# Refining a minibinder against a GGDEF domain-containing protein

The target is a GGDEF domain-containing protein from Waltera sp.

Target sequence: MKNEKDFEGYVIVTFDLNNLKQCNDQYGHRAGDEYIINAAHIIEDNFERYGKCYRIGGDEFCCIIPKGRYFKIERVMHKIDQDVEILNHKNIIPVPVGIAYGYAVFTADDTDPEKVRERADEDMYRNKKAMKQS

Starting binder: GMSPKERTSLKFSLIVLYEYFRHAMANKELSKEEKAARAKRIRAIAQAVYNKVKDPKGKAKVKKFIDLIDREIEKLEQ

Co-folded model of the target and the binder:
Amino acid sequence: MKNEKDFEGYVIVTFDLNNLKQCNDQYGHRAGDEYIINAAHIIEDNFERYGKCYRIGGDEFCCIIPKGRYFKIERVMHKIDQDVEILNHKNIIPVPVGIAYGYAVFTADDTDPEKVRERADEDMYRNKKAMKQS
Amino acid sequence: GMSPKERTSLKFSLIVLYEYFRHAMANKELSKEEKAARAKRIRAIAQAVYNKVKDPKGKAKVKKFIDLIDREIEKLEQ
Repeated sequence: MKNEKDFEGYVIVTFDLNNLKQCNDQYGHRAGDEYIINAAHIIEDNFERYGKCYRIGGDEFCCIIPKGRYFKIERVMHKIDQDVEILNHKNIIPVPVGIAYGYAVFTADDTDPEKVRERADEDMYRNKKAMKQS
Repeated sequence: GMSPKERTSLKFSLIVLYEYFRHAMANKELSKEEKAARAKRIRAIAQAVYNKVKDPKGKAKVKKFIDLIDREIEKLEQ
């Protein structure tokens, strides 16, 4: 007990919705809302067995995965990519849909959840940059 | 009022603390003493968040969570 930190092993995943600003700017907020709703369903459907997903801002989402859950982020994101491809083929959203992610794991020394979210966001930003360059 | 960035930060912090609290309280492998100890640590973090938040509505949200934790600690120590 005294050597174990309460949050250690929890995983925070953060998400960014590619082209959402473009969608809002070119096609209006009703189109942007449609994008957000569909992205939220895709994220929630693929993460619900591992943890809980939340909308924490207008276009900001996160998922919290408790310690001890069997979980491979790349496998879940592969399934999300498949669902995004299906959504794109339906032509419901007038811009290319893409969901970038980053994650961070709570360490033994983490006592501030916001610091962990910041690490996950930095990871997400790096991943988003890599996507644009490829 | 709080800025949008401050609202997102507070909401995220409360969600993480709540999820940890909920899972710890539901963990059947923990004794009542272990659950109480974890709840008290989560409470300490929530208190620090409460002390930092200046907006009255934000403080009220954190206070509701602290009250929930206190109620559970009371049950565990009966």

All structures and binding effects described here are computed, and none is measured.

## 1. Arg38 to Ser

Q: What does mutating Arg38 to Ser, in the binder's second helix, do to the starting design?

A: It brings a large predicted gain, and this mutant becomes the reference, the best design so far. Arg38 only grazes target Glu4 and Asp6, and Ser makes no lasting contact. Removing the long side chain may let the binder settle differently. Binder Ser13, Val16 and His23 gain contacts with target Pro113, Ile12 and Tyr10, respectively, while Val16 leaves target Pro113, Leu17 leaves target Phe7, and Tyr20 loses its hydrogen bond to the target's Asp6 backbone.

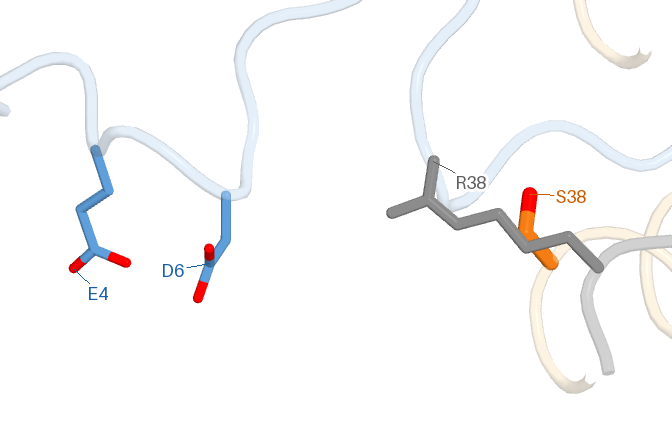
Arg38 to Ser near target Glu4 and Asp6, with the old side chain gray, the new one orange and target residues blue. The close-ups each come from a single predicted structure, whose polar contacts are dashed; only those that persist from model to model count as bonds in the text.

## 2. Ile15 to Phe, Ile45 to Phe

Q: What happens when Ile15 in the first helix and Ile45 in the second both become Phe?

A: Predicted binding is much weaker. In the reference, Ile15 rests against target Tyr54, and Ile45 against target Thr111 and Pro113. The mutant cannot be placed reliably, perhaps because one or both rings are too bulky.

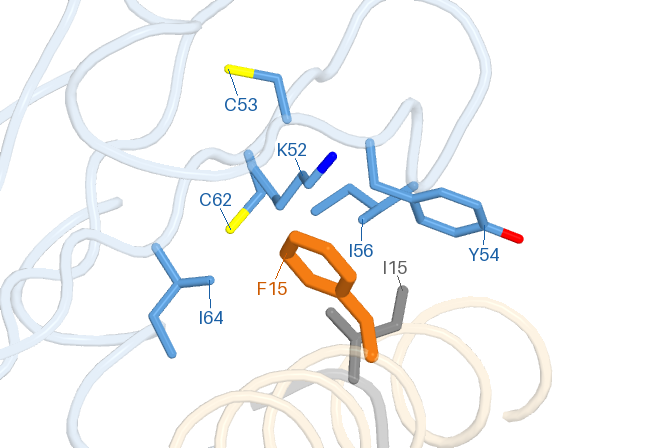
Ile15 to Phe near target Tyr54, Ile56 and Ile64.

## 3. Phe12 to Tyr, His23 to Trp

Q: How do Phe12 to Tyr and His23 to Trp, both in the first helix, affect binding?

A: They are predicted to impair it. Phe12 sits among target Ile12, Ile56, Cys62, Pro113 and Arg117. Tyr hydrogen-bonds to the Pro113 backbone but loses Ile56, and its hydroxyl may suit this largely nonpolar pocket poorly. Trp23 keeps the contacts with target Tyr10 and Pro66 and adds Ile64, but drops the hydrogen bond to Tyr10.

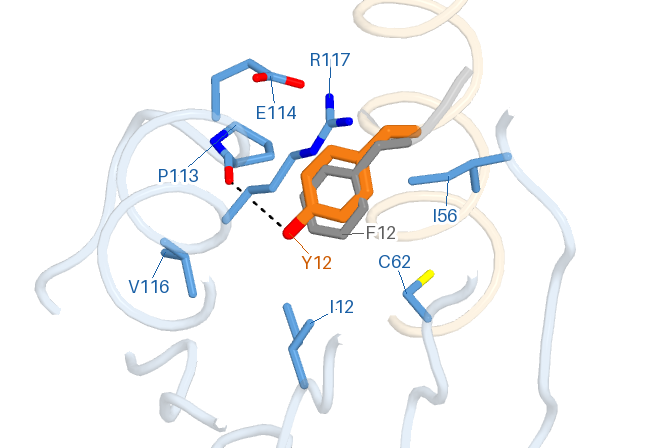
Phe12 to Tyr among target Ile12, Ile56, Cys62, Pro113 and Arg117.

## 4. Ser13 to Asn, Arg41 to Leu

Q: What follows from mutating Ser13 to Asn and Arg41 to Leu, one in each helix?

A: The result is a large predicted loss, with no dependable binding position. Ser13 lies against target Pro113, where Asn may be cramped. Arg41 hydrogen-bonds to the backbone of target Thr107, Ala108 and Asp110, which a Leu side chain cannot do. Either mutation could be responsible.

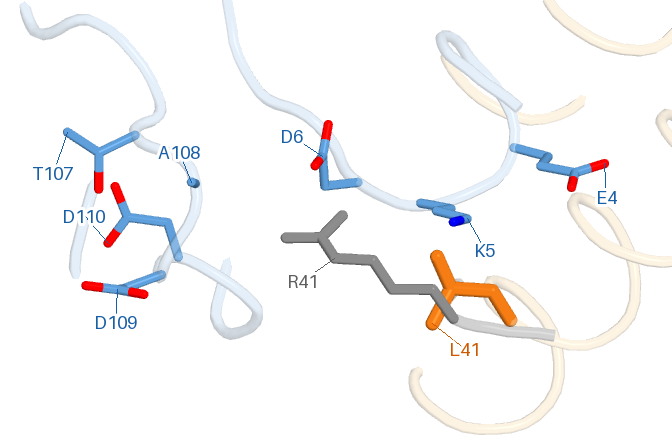
Arg41 to Leu near target Thr107, Ala108 and Asp110.

## 5. Val16 to Asn, Arg22 to Met

Q: How does the first helix respond to Val16 to Asn with Arg22 to Met?

A: The mutant is predicted to bind far more weakly, and its placement is uncertain. Met removes a positive charge close to target Lys52, which might seem helpful. However, Val16 nestles against target Ile12, Ile64 and Phe106, and putting a polar amide among these hydrophobic groups is plausibly costly.

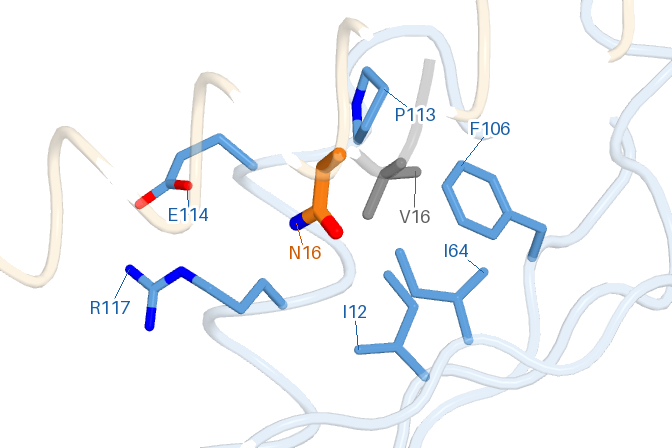
Val16 to Asn near target Ile12, Ile64 and Phe106.

## 6. Ile15 to Gln

Q: What does Ile15 to Gln do on its own?

A: It is predicted to be strongly deleterious. Gln still touches target Tyr54 and even hydrogen-bonds to it, while binder Val16 loses target Ile12. The new bond apparently cannot replace a hydrophobic side chain against the Tyr54 ring.

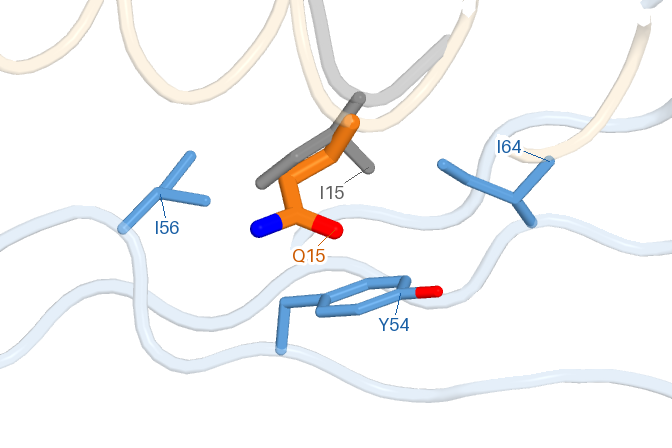
Ile15 to Gln beside target Tyr54, Ile56 and Ile64.

## 7. Glu19 to Asp, Arg41 to Glu

Q: What is the effect of Glu19 to Asp in the first helix with Arg41 to Glu in the second?

A: Predicted binding is far weaker. The shorter Asp19 keeps the hydrogen bond to target Tyr54 but no longer lies against that ring or target Ile64. Glu41 gives up the backbone hydrogen bonds of Arg and finds no steady partner, possibly because nearby target residues are also acidic.

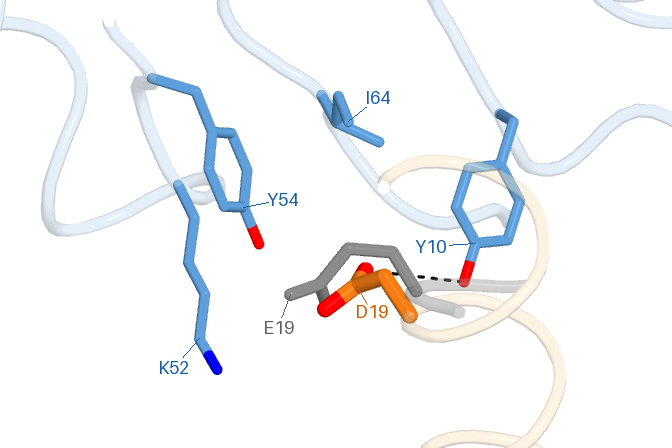
Glu19 to Asp near target Lys52, Tyr54 and Ile64.

## 8. Phe12 to Ala, Ile15 to Phe

Q: What if Phe12 to Ala and Ile15 to Phe move the ring one turn along the helix?

A: There is a large predicted loss, and no reliable complex emerges. Ala is too small to fill the pocket between target Ile12, Ile56 and Pro113, and a ring beside target Tyr54 seems to be no substitute.

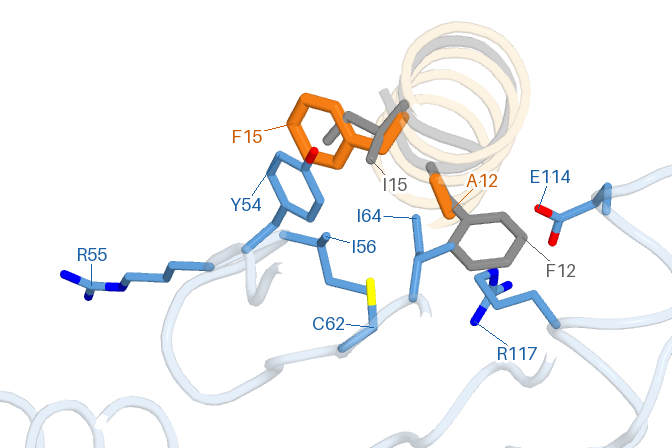
Phe12 to Ala and Ile15 to Phe near target Tyr54, Ile56, Cys62 and Arg117.

## 9. Leu17 to Lys, Arg22 to Met

Q: How does the binder fare with Leu17 to Lys and Arg22 to Met in its first helix?

A: The pair is predicted to impair binding severely. Lys17 only brushes target Pro113, which Leu contacts firmly, and Met22 leaves target Lys52 without finding a partner. The binder shifts: its Val16 trades target Ile12 for Phe7 and Pro113, and its Ser13 and Ile45 lose target Pro113 and Thr111, respectively. A charge at position 17 may disturb the hydrophobic packing.

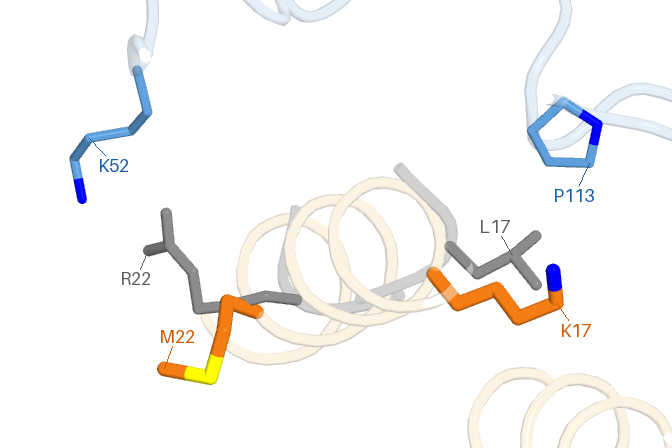
Leu17 to Lys and Arg22 to Met with target Pro113 and Lys52.

## 10. Phe12 to Asn, Glu19 to Ile

Q: What comes of Phe12 to Asn combined with Glu19 to Ile?

A: This mutant is predicted to bind much more weakly, and it has no trustworthy placement. Asn is small and polar for the pocket that Phe12 fills, and Ile19 cannot keep the hydrogen bond to target Tyr54. Both probably matter, though their effects cannot be separated.

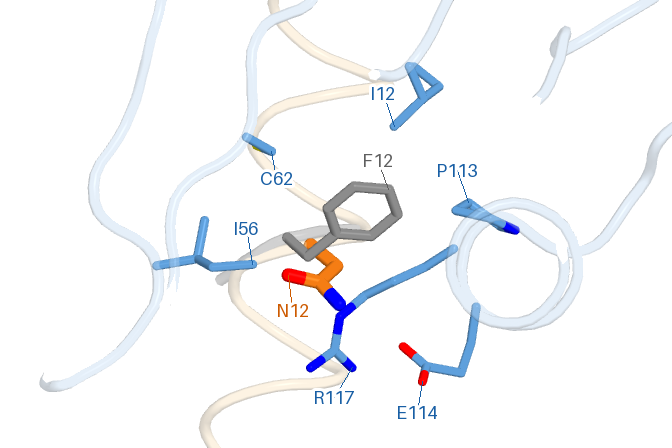
Phe12 to Asn, laid onto the earlier design's pose, among target Ile12, Ile56, Cys62 and Pro113.

## 11. Thr8 to Arg, His23 to Gln

Q: What do Thr8 to Arg and His23 to Gln, toward opposite ends of the first helix, accomplish?

A: They give a predicted loss. Arg8 forms a salt bridge with target Glu60 but lacks the hydrogen bond Thr makes to the target's Ile56 backbone, and binder Phe12 also loses Ile56. Gln23 touches target Tyr10 without hydrogen-bonding to it and leaves Pro66. The salt bridge seems insufficient compensation.

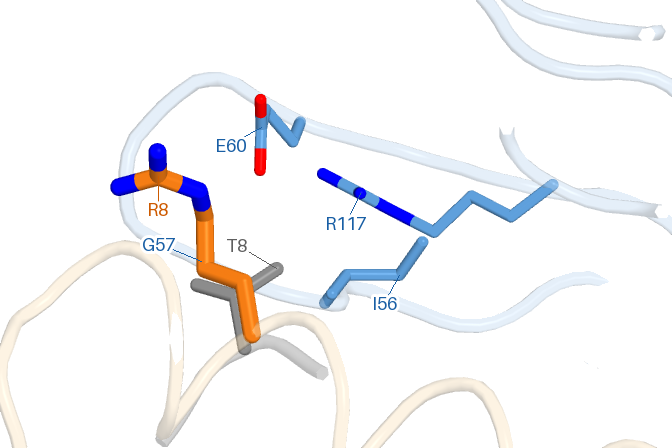
Thr8 to Arg near target Ile56 and Glu60.

## 12. Ile15 to Met, Arg22 to Tyr

Q: How does Ile15 to Met work alongside Arg22 to Tyr?

A: The combination is predicted to be highly deleterious. Met15 keeps target Tyr54 and reaches Ile56, while binder Phe12 loses Ile56, so the longer chain may crowd its neighbor. Tyr22 removes the like-charge pairing with target Lys52 but makes no stable contact.

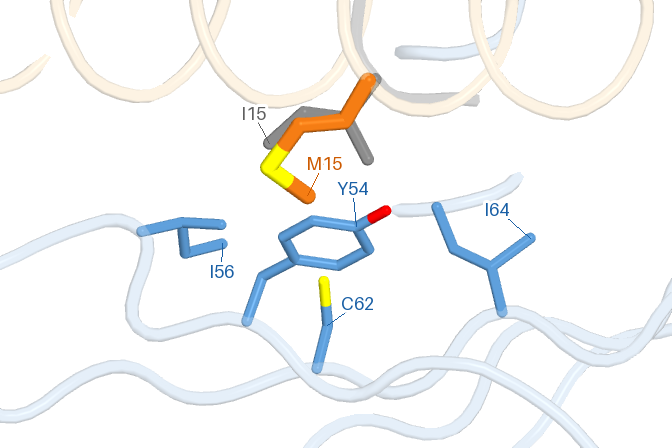
Ile15 to Met near target Tyr54 and Ile56.

## 13. Ile15 to Leu, Arg41 to Asn

Q: What happens with Ile15 to Leu and Arg41 to Asn?

A: Predicted binding is weaker. Leu15 preserves the contact with target Tyr54, but Asn41 loses the backbone hydrogen bonds and only skims target Asn3 and Phe7. Binder Val16 and His23 lose their packing with target Ile12 and Tyr10, and new contacts with target Asp6 and Phe7 apparently do not compensate.

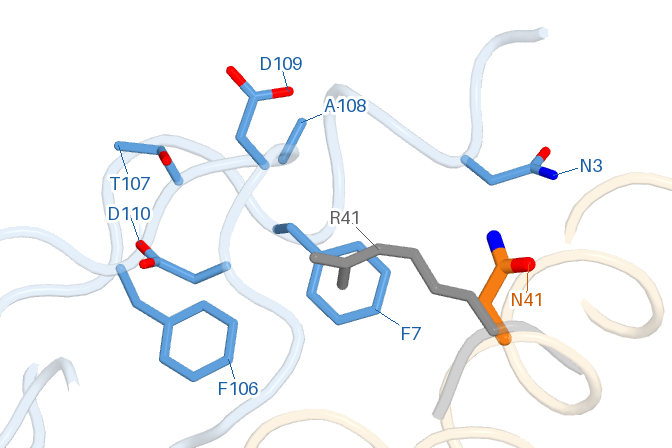
Arg41 to Asn near target Asn3, Phe7, Thr107 and Asp110.

## 14. Tyr20 to Phe, His23 to Asp

Q: What do Tyr20 to Phe and His23 to Asp do, one turn apart in the first helix?

A: They are predicted to improve binding, and the reference now carries both along with Ser38. Phe20 keeps target Tyr10 and Phe106 and adds Phe7, an aromatic cluster that may favor a ring without a hydroxyl. Asp23 gives up packing but retains the hydrogen bond to target Tyr10. Target Asp6 now hydrogen-bonds to binder Ser38 and forms a salt bridge with binder Arg41. Neither mutation alone can be credited.

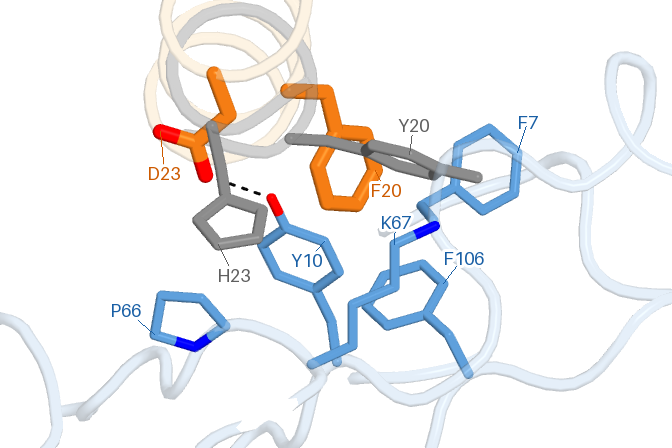
Tyr20 to Phe and His23 to Asp near target Phe7, Tyr10 and Phe106.

## 15. Lys11 to Trp, Ile45 to His

Q: How do Lys11 to Trp in the first helix and Ile45 to His in the second compare with the reference?

A: The mutant is predicted to bind more weakly. Lys11 hydrogen-bonds to the target's Arg55 backbone and lies along Ile56, whereas Trp does neither. His45 keeps target Phe7, touches Thr111 and hydrogen-bonds to Asn3, but leaves Pro113. Binder Ser38 also loses its bond to target Asp6. These losses seem to outweigh the additions.

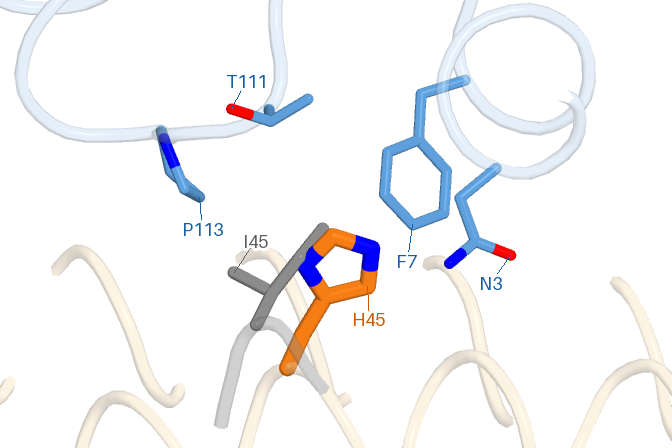
Ile45 to His near target Asn3, Phe7, Thr111 and Pro113.

## 16. Arg41 to Gln, Ala48 to Val

Q: What is the effect of Arg41 to Gln and Ala48 to Val, both in the second helix?

A: They bring a predicted gain, and both join the reference. Gln41 exchanges the salt bridge with target Asp6 for contact with Lys5. Val48 reaches target Thr111 and Asp112, where Ala has no steady contact, and binder Val49 and Lys52 now meet target Pro113 and Asp112. This broader packing may outweigh the loss of other contacts, including binder Leu17 with target Pro113 and a salt bridge from binder Glu19 to target Lys52.

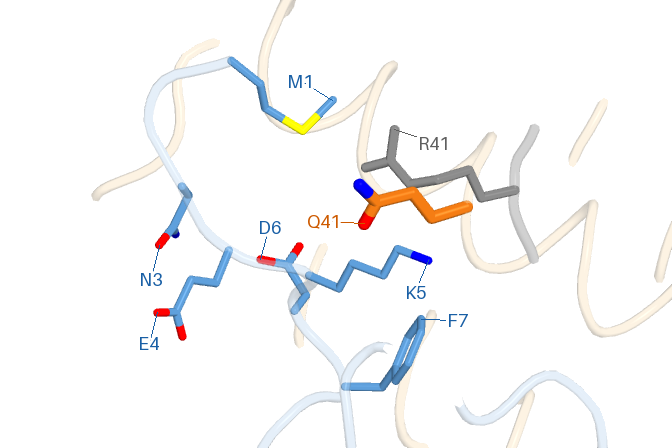
Arg41 to Gln near target Lys5 and Asp6.

## 17. Leu30 to Gly

Q: What does Leu30 to Gly do in the loop between the helices?

A: It is predicted to be neutral, so the reference keeps Leu. That side chain has only a glancing contact with target Asp6, and its removal apparently costs little.

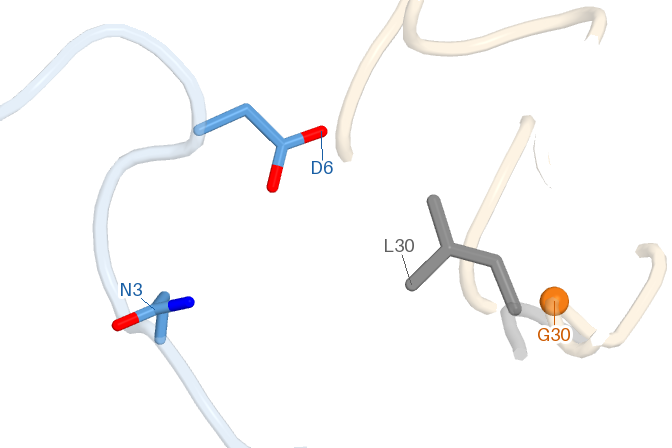
Leu30 to Gly near target Asn3 and Asp6.

## 18. Phe20 to Gln

Q: How does Phe20 to Gln in the first helix affect the reference?

A: Predicted binding is much weaker, and the mutant cannot be positioned with confidence. A flexible polar side chain presumably cannot replace the ring among target Phe7, Tyr10 and Phe106.

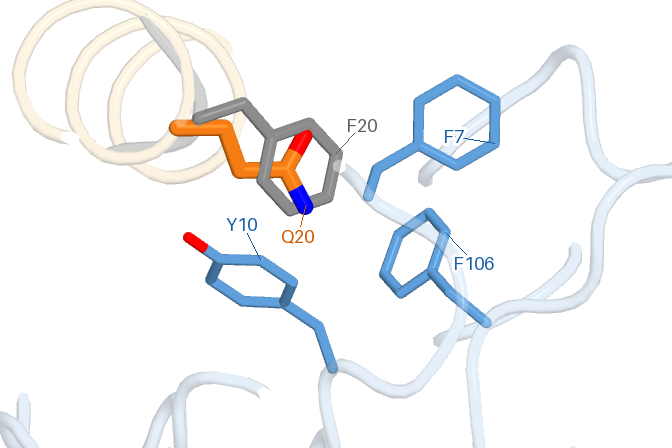
Phe20 to Gln, laid onto the earlier design's pose, near target Phe7, Tyr10 and Phe106.

## What the predictions favor

The best design is mutant 16, carrying Arg38 to Ser, Tyr20 to Phe, His23 to Asp, Arg41 to Gln and Ala48 to Val. It is predicted to bind far more tightly than the starting design, with a confidently modelled interface.

Final binder: GMSPKERTSLKFSLIVLYEFFRDAMANKELSKEEKAASAKQIRAIAQVVYNKVKDPKGKAKVKKFIDLIDREIEKLEQ

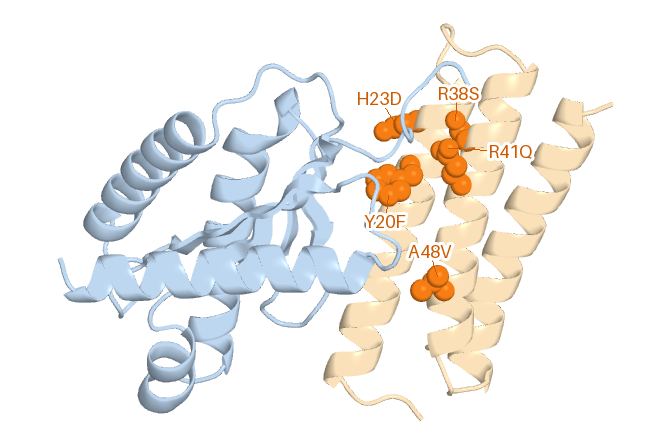
The final complex, with the target pale blue, the binder pale orange and side chains that differ from the start as orange spheres.

The predictions favor a hydrophobic core on the binder's first helix: Phe12 in the pocket around target Ile12, Ile56 and Pro113, Ile15 against target Tyr54, Val16 against target Ile64 and Phe106, and Phe20 in the aromatic cluster. The evidence is most direct at positions 15 and 20, where Gln alone causes a large predicted loss.

Around this core, the favored design hydrogen-bonds through Thr8 and Lys11 to the target backbone, and through Ser9, Glu19 and Asp23 to target Glu114, Tyr54 and Tyr10. Its second helix has a small Ser38 beside target Asp6, while Ile45, Val48 and Val49 cover the target's Thr111 to Pro113 stretch and binder Lys52 pairs with target Asp112.

The predictions argue against polar side chains in the core, extra bulk at position 15, and trading established packing for a new hydrogen bond or salt bridge. Removing the like-charge pairing of binder Arg22 with target Lys52 never yields a predicted gain here, though it is only tried alongside other mutations.